Mutating a nanobody against a Streptomyces DUF3152 protein

A tryptophan on a short stretch of helix is the landmark of this site on a DUF3152 domain-containing protein from Streptomyces. A leucine sits beside it, and arginines, glutamates and a lysine surround the pair. The binder is a 123-residue nanobody.

Target sequence: MPASGPGTFTVARAGVTKSGKGEPYRVEVEDGIGVDPDRAAEDIAAILADPRGWSHGGERSFRQVTDKSAGLVVKIGTAATTDRLCGAYGLKTRGEVNCRGGEQVMVNLKRWQLGSPQFDGPVAEYRALIINHEVGHWLGRGHETCPGKGRPAPAMMQQIDGLKGCVANAWPYDAKGRYLGGPKVP

Starting nanobody: QVQLVESGGGLVQAGGSLRLSCAASGRTFFGYRMAWFRQAPGKEREFVAAVNFDGDADYADSVKGRFTISRDNAKNTVFLQMNSLKPEDTAVYYCAAARPWVPVGAAELYKYWGQGTQVTVSS

Structure prediction before any mutation:
């Protein structure tokens, strides 16, 4: 897994919808990092469409595009490229974490491929946490913390820093559509 | 073509109520904060109220307790219920949209604007 890359990106084209009313988004993958843009886009689309995600059972929707109409741009890049892109927004990711800057979500390849030691789930679930957490910031939500021992960790909790007695959780809503939140933190 | 269209303005006596509506078209506004601003003659445009996608709302101090903002994401519509109206509430009311991370009262950072609806409160 490369620590740095060329800083050039390929736009994913599989899954693009020509029409519809969902929020337009685009997926980009840094060149030469061993991640297929179209496969990554399929995984991201599934996360965004999941009823436990921000779509909230289809009440809200996302629509993949390839052009400038995208109001959300999800980028997967190496740790070094993520640090540079996040740094342009004053955010210090230190080679380890993801960020949201403006209309862009920057996904650190290390987190995408390896998950997190603090997250007790499969990497696929950690990928869902990445997308839901950063899209949550894109929607205007700040960080939250554990609401109590044994409770689901909020998707807006920085779970990479530890679970504080909560159970690992990737989703903003439960199967019944209830928000899985916790106390707001700065 | 993206449009925000206000309706529900008019003339009302002090102490009365009005409900403003803002119909959005041409795209969803799920990823946007929706807001109302107002501008009285000879004054700068001022923030009134805003609501995020999940119903979380902010109000200017001058309208707290009297005005309620709400949104219906399925109908792509925003409402402003105005109660206990005062002559100083007389203004053109504008519907607007911005990304939720910009400062709530920073009118210059709102990307989408309606044409406005007149509210006149007589004494």
């Amino acid at each position: 897994m490369p620590a740095s890359g060329p800083g050039t990106f390929t736009v994913a084209r599989a899954g693009v919808t020509k029409s519809g009313k969902g929020e337009p988004y685009r997926v980009e993958v840094e060149d030469g990092i061993g991640v297929d843009p179209d496969r990554a886009a399929e995984d991201i689309a599934a996360i965004l469409a999941d009823p436990r995600g921000w779509s909230h059972g289809g009440e809200r929707s996302f629509r993949q595009v390839t052009d400038k109409s995208a109001g959300l741009v999800v980028k997967i890049g190496t740790a070094a490229t993520t640090d540079r892109l996040c740094g342009a927004y004053g955010l210090k990711t230190r080679g380890e974490v993801n960020c949201r800057g403006g209309e862009q979500v920057m996904v650190n390849l290390k987190r995408w491929q390896l998950g997190s030691p603090q997250f007790d789930g499969p990497v696929a679930e950690y990928r869902a946490l990445i997308i839901n957490h950063e899209v949550g910031h894109w929607l205007g939500r700040g960080h939250e913390t554990c609401p109590g021992k044994g409770r689901p960790a909020p998707a807006m909790m920085q779970q990479i820093d530890g679970l504080k007695g909560c159970v690992a959780n990737a989703w903003p809503y439960d199967a019944k559509g209830r928000y899985l939140g916790g106390p707001k933190v700065p | 073509q993206v449009q925000l269209v206000e309706s529900g303005g008019g003339l009302v006596q002090a102490g009365g109520s009005l409900r403003l509506s803002c119909a959005a078209s041409g795209r969803t506004f799920f990823g946007y904060r929706m807001a109302w601003f107002r501008q009285a003659p000879g004054k700068e445009r001022e923030f009134v109220a805003a609501v995020n996608f999940d119903g979380d709302a902010d109000y200017a101090d001058s309208v707290k307790g009297r005005f309620t903002i709400s949104r219906d994401n399925a109908k792509n519509t925003v409402f402003l219920q105005m109660n206990s109206l005062k002559p100083e509430d007389t203004a053109v009311y504008y519907c607007a949209a911005a990304r939720p991370w910009v400062p709530v009262g920073a009118a210059e950072l709102y990307k989408y604007w309606g044409q406005g609806t007149q509210v006149t409160v007589s004494s």

Every structure here is a computer model, and every verdict on binding is a prediction, with nothing measured. Numbering runs straight along each chain, without an antibody scheme.

That tryptophan and leucine are the target's Trp138 and Leu139. The nanobody initially meets the first with Arg99 and Trp101, and the second with Phe30, Phe53 and Pro100. Mutations are always in the nanobody, and each step builds on, and is compared with, the running best.

The first step, Phe30Glu/Arg99Asn, is predicted to be severely damaging, and no reliable docked arrangement emerges. In CDR1, Phe30 had rested against the target's Arg60, Phe62 and Leu139, while Arg99 in CDR3 had formed salt bridges to the target's Glu23 and Glu103. Putting a charge on a greasy patch and removing an ion pair could each be costly, and this step cannot separate them.

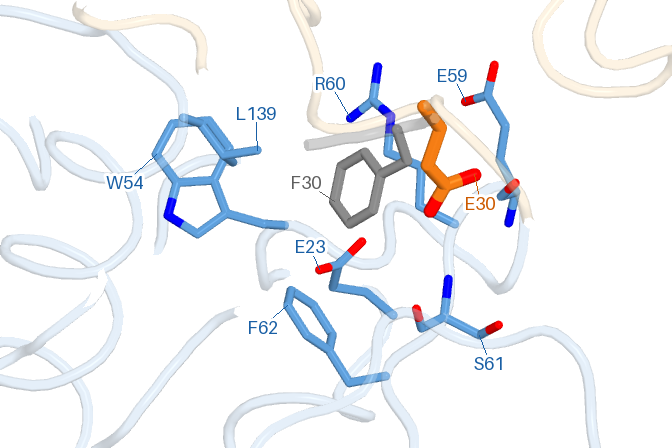
Phe30Glu laid onto the earlier pose near target Arg60, Phe62 and Leu139, with the old side chain gray, the new one orange and target residues blue. These views use one predicted model apiece and draw its polar contacts as dashes; the text counts only contacts that most of the models share.

Gly31Ala/Asp54Trp brings a predicted gain. The methyl group of Ala31 settles against target Trp138, which glycine only grazed. In CDR2, the new tryptophan gives up the salt bridge to target Arg141, lies against that arginine, Leu139 and the target's own Trp54, and hydrogen bonds to the Leu139 backbone. The nanobody's Phe53 loses those same partners, so the ring largely takes over existing packing. Either mutation could be responsible, and both carry forward.

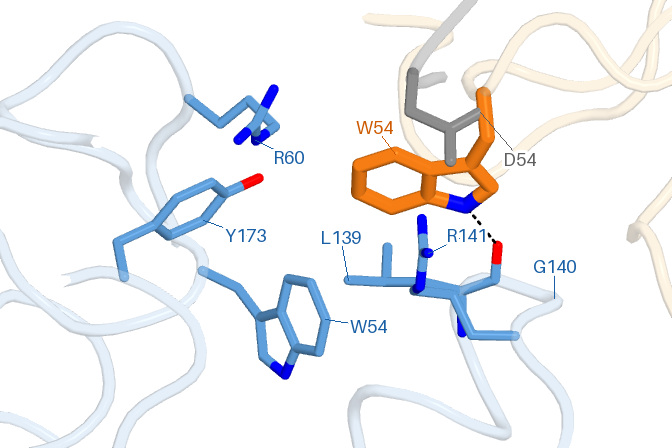
Asp54Trp with the target's Trp54, Leu139 and Arg141.

With Trp101Tyr, the nanobody is predicted to bind more tightly. The smaller CDR3 ring keeps the target's Arg100, Gly102 and Trp138, though it leaves Glu103 in this model. Meanwhile Ala31 reaches target Glu23 and Arg99 leans on Trp138, suggesting that less bulk lets the neighbors seat better. Tyr101 joins the running best.

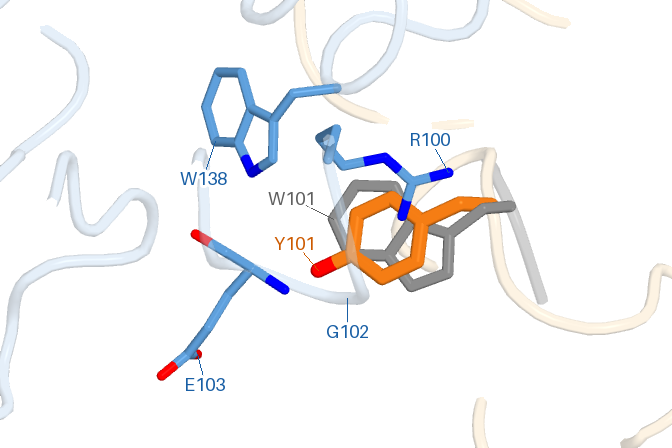
Trp101Tyr with target Arg100, Gly102, Glu103 and Trp138.

Asp56Gln gives a predicted loss. This CDR2 aspartate pairs with Lys184 on a target loop, whereas neutral glutamine only brushes Lys184 and Gly140. The missing charge is the likely cause, and Asp56 stays.

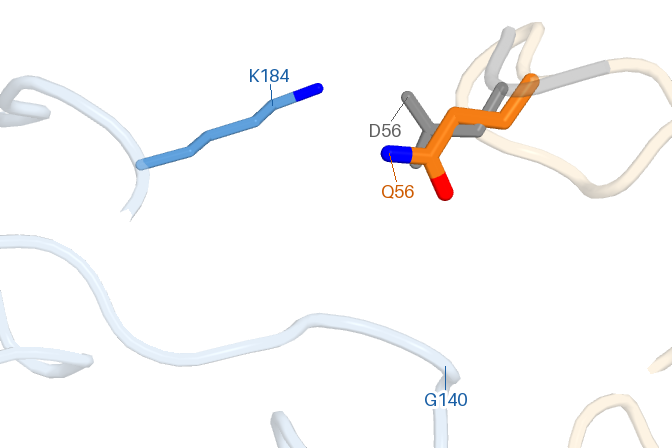
Asp56Gln with target Gly140 and Lys184.

For Ala31Asp/Asp56Ser, the predicted loss is large, and the model cannot place the nanobody with confidence. Serine cannot form the salt bridge to target Lys184, and Asp31 brings a carboxylate to where alanine touched target Trp138 and Glu23. Since glutamine at 56 still allowed docking, repulsion from Glu23 is a plausible extra penalty.

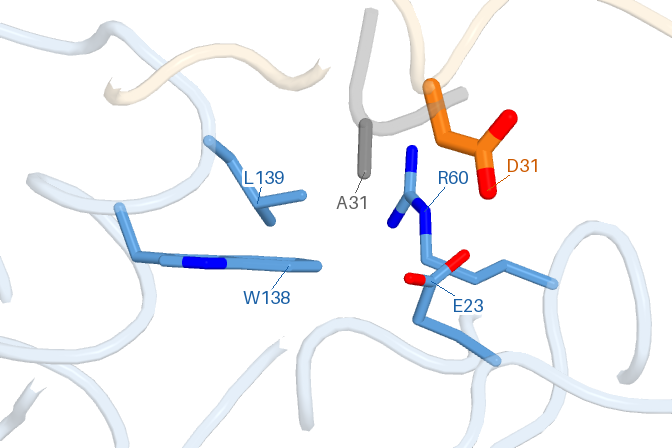
Ala31Asp with target Glu23, Trp138 and Leu139.

Arg27Leu/Trp54Asp is predicted to be advantageous. The restored Asp54 exchanges tryptophan's packing and hydrogen bond for the original salt bridge to target Arg141. In CDR1, Leu27 abandons arginine's salt bridge to target Glu23 and makes no lasting contact. However, neighboring Thr28 now hydrogen bonds to Glu23, and Phe30 reaches target Ser61, while Arg99 slips off Trp138. The loop may sit better without Arg27, or the restored charge may matter more. Both mutations enter the running best.

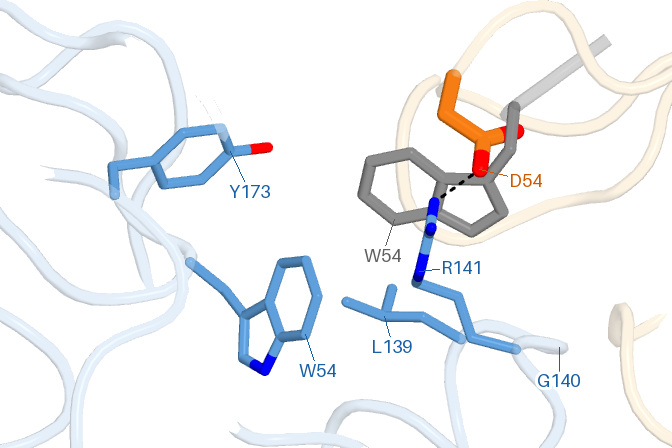
Trp54Asp with the target's Trp54, Leu139 and Arg141.

Asn52Ile is predicted to be tolerated, leaving binding about level. Isoleucine in CDR2 presses on target Gly140, which asparagine hardly reached, but the nanobody's Pro100 loses its hold there. Asp56 also picks up target Arg141, and Arg99 regains Trp138. The extra contacts bring no evident benefit, so Asn52 remains.

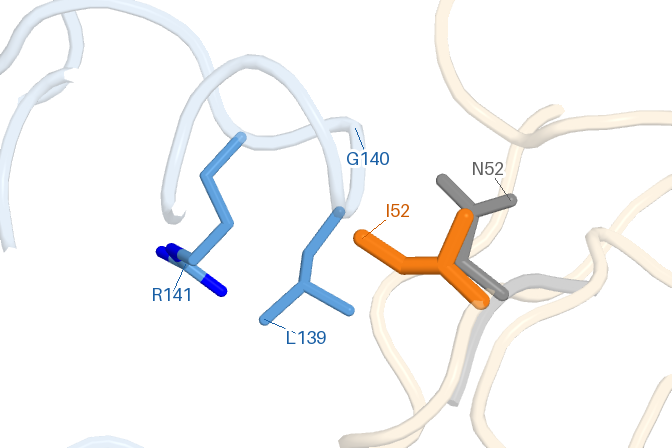
Asn52Ile with target Leu139, Gly140 and Arg141.

Phe30Leu/Pro100Gln leads to a steep predicted loss, with no trustworthy complex. Phe30 had spanned the target's Glu23, Arg60, Ser61, Phe62 and Leu139, and Pro100 had covered Leu139 and Gly140. Leucine is hydrophobic but lacks a broad flat face, and glutamine replaces a rigid CDR3 ring with a flexible polar chain. Either could loosen the grip around Leu139.

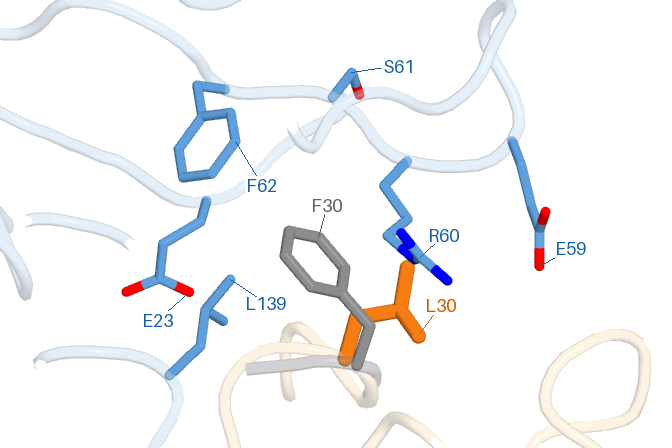
Phe30Leu laid onto the earlier pose, with target Arg60, Ser61, Phe62 and Leu139.

Ala31Asp/Phe53Tyr is predicted to be very damaging, again leaving the binding mode unresolved. Phe53 in CDR2 had nestled among the target's Trp54, Arg60, Leu139 and Arg141, where an added hydroxyl might not fit. Yet Asp31 now appears in another variant that fails to dock convincingly, which makes an acid beside target Glu23 suspect and leaves Tyr53 hard to judge.

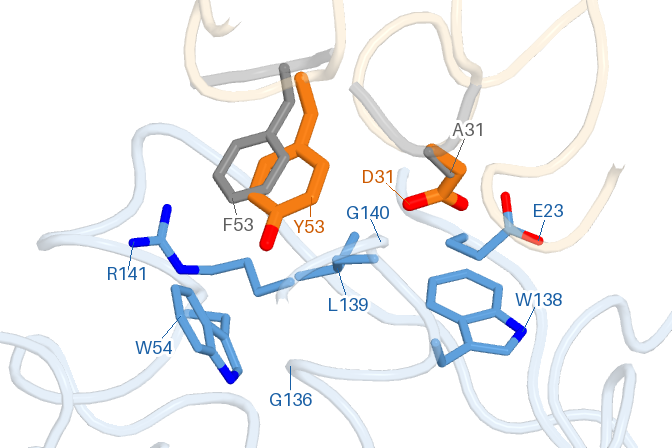
Phe53Tyr and Ala31Asp laid onto the earlier pose, with target Glu23, Trp54, Trp138, Leu139 and Arg141.

The Phe30Val/Tyr101Leu variant is predicted to bind far more weakly, and its placement is uncertain. Both aromatic rings become smaller aliphatic groups. Valine is probably too short to span target Phe62 and Leu139, and leucine may cover less of the surface from target Arg100 to Trp138. Their separate costs are unknown.

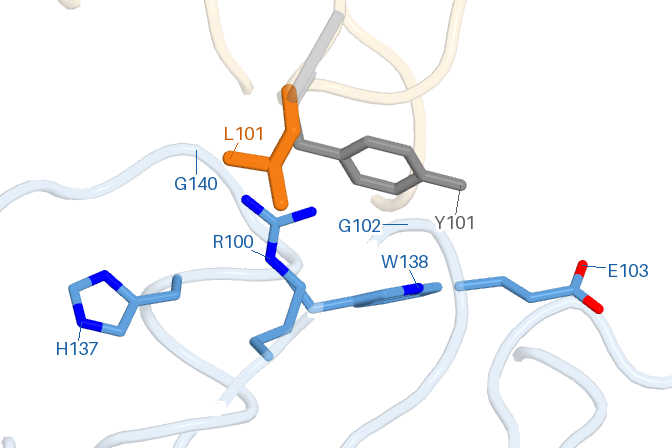
Tyr101Leu laid onto the earlier pose, with target Arg100, Gly102, Glu103 and Trp138.

Ala31Gly/Tyr101Trp, which restores the starting residues at both positions, is a predicted loss. Gly31 lets go of target Glu23 and scarcely meets Trp138, and Phe30 loses target Ser61. Tryptophan touches the same target residues as tyrosine does in the running best, Glu103 included, so the contacts reveal little about position 101. The result agrees with the earlier preference for tyrosine and is consistent with a useful methyl at 31.

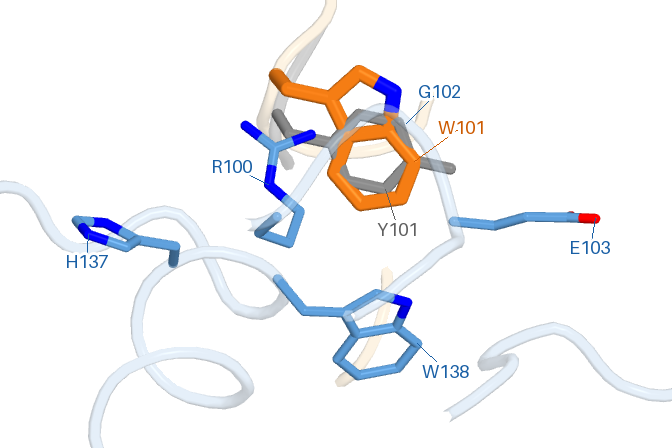
Tyr101Trp with target Arg100, Gly102, Glu103 and Trp138.

Arg99His is predicted to be damaging. Histidine hydrogen bonds to target Glu23 and lies against Gly71 and Trp138, but the salt bridge disappears. Thr28 and Phe30 also lose their contacts with Glu23, and Pro100 leaves target Gly140. A short, mostly neutral ring seems a poor substitute for arginine's reach and charge, so Arg99 stays.

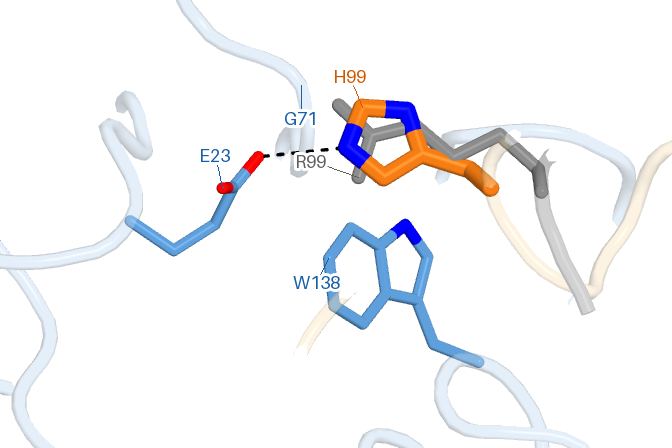
Arg99His with target Glu23, Gly71 and Trp138.

With Asp56Asn/Tyr101Ile, binding is predicted to be weaker. Asparagine has nearly aspartate's shape but makes only glancing contact with target Lys184, pointing again to charge. Isoleucine keeps tyrosine's partners, although Pro100 comes away from target Gly140. Docking therefore survives without a ring at 101, but isoleucine's own effect is unresolved.

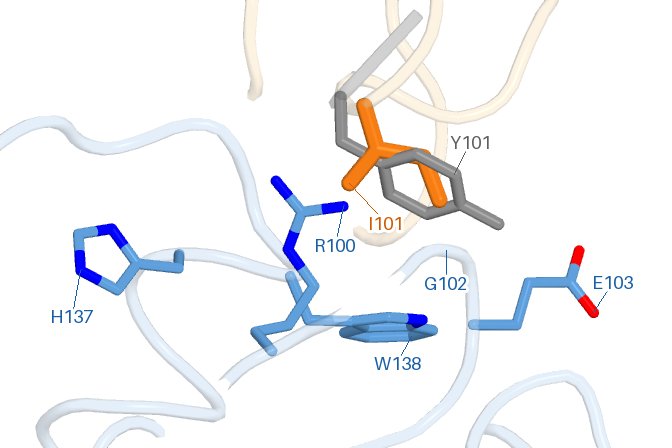
Tyr101Ile with target Arg100, Gly102, Glu103 and Trp138.

Asp56Pro/Arg99His produces a large predicted loss. The salt bridges to target Lys184 and Glu23 both go, and His99 sits as it did before. Thr28 loses its hydrogen bond, Pro100 leaves target Gly140, and Tyr101 leaves target Arg100. Histidine alone cost less, so proline appears to add harm through lost charge or a constrained backbone.

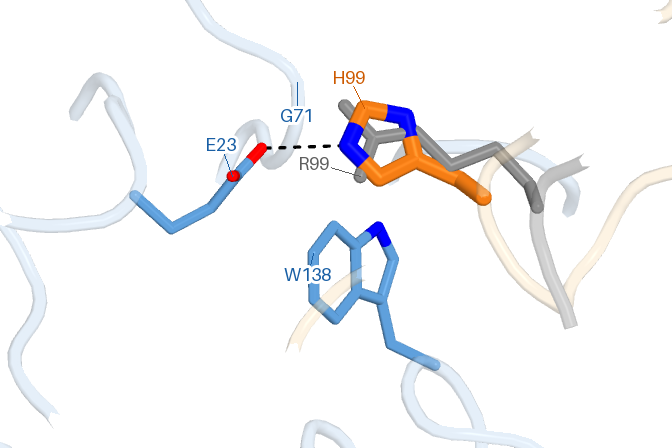
Arg99His with target Glu23, Gly71 and Trp138.

Phe30Tyr is predicted to bind more weakly. Tyrosine holds on to target Arg60 and Leu139 and hydrogen bonds to the Ser61 backbone, but no longer packs against Phe62 or Glu23. Accommodating the hydroxyl may shift the ring, costing more than the new bond returns, and Phe30 is retained.

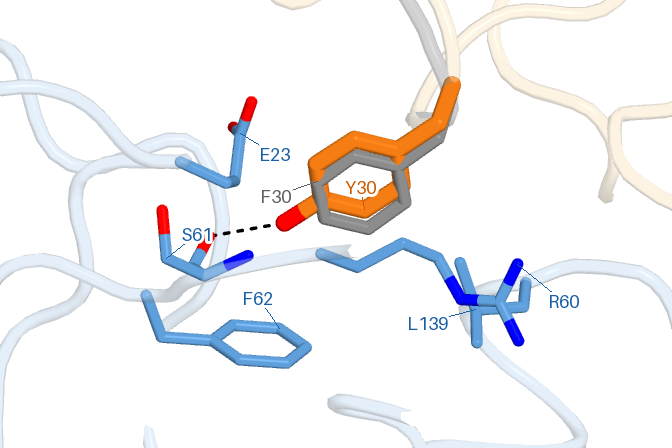
Phe30Tyr with target Glu23, Arg60, Ser61, Phe62 and Leu139.

The best design overall is the one reached at the sixth step, which differs from the start by Arg27Leu/Gly31Ala/Trp101Tyr. It has a confidently modelled interface and is predicted to bind much more tightly than the starting nanobody.

Final nanobody: QVQLVESGGGLVQAGGSLRLSCAASGLTFFAYRMAWFRQAPGKEREFVAAVNFDGDADYADSVKGRFTISRDNAKNTVFLQMNSLKPEDTAVYYCAAARPYVPVGAAELYKYWGQGTQVTVSS

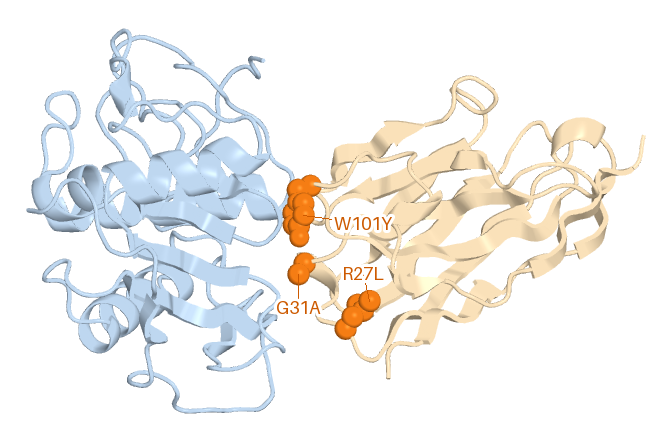
The whole final complex, with the target pale blue, the nanobody pale orange and side chains that differ from the start as orange spheres.

For this target, the predictions favor close packing around Trp138 and Leu139, bordered by matched charges. On the nanobody, that means phenylalanine at 30 against target Phe62 and Leu139, a small alanine at 31 against Trp138, and tyrosine in preference to tryptophan at 101. Phe53 and Pro100 complete the packing, though neither was mutated alone. The favored polar pairings are Arg99 and Thr28 with target Glu23, Asp56 with target Lys184 and, less certainly, Asp54 with target Arg141. Position 27 need not be charged, and isoleucine at 52 adds no predicted benefit. The models argue against neutralizing 56, replacing the arginine at 99 or adding a hydroxyl at 30. On evidence from paired mutations only, they also disfavor a nonaromatic residue at 30 and an acid at 31.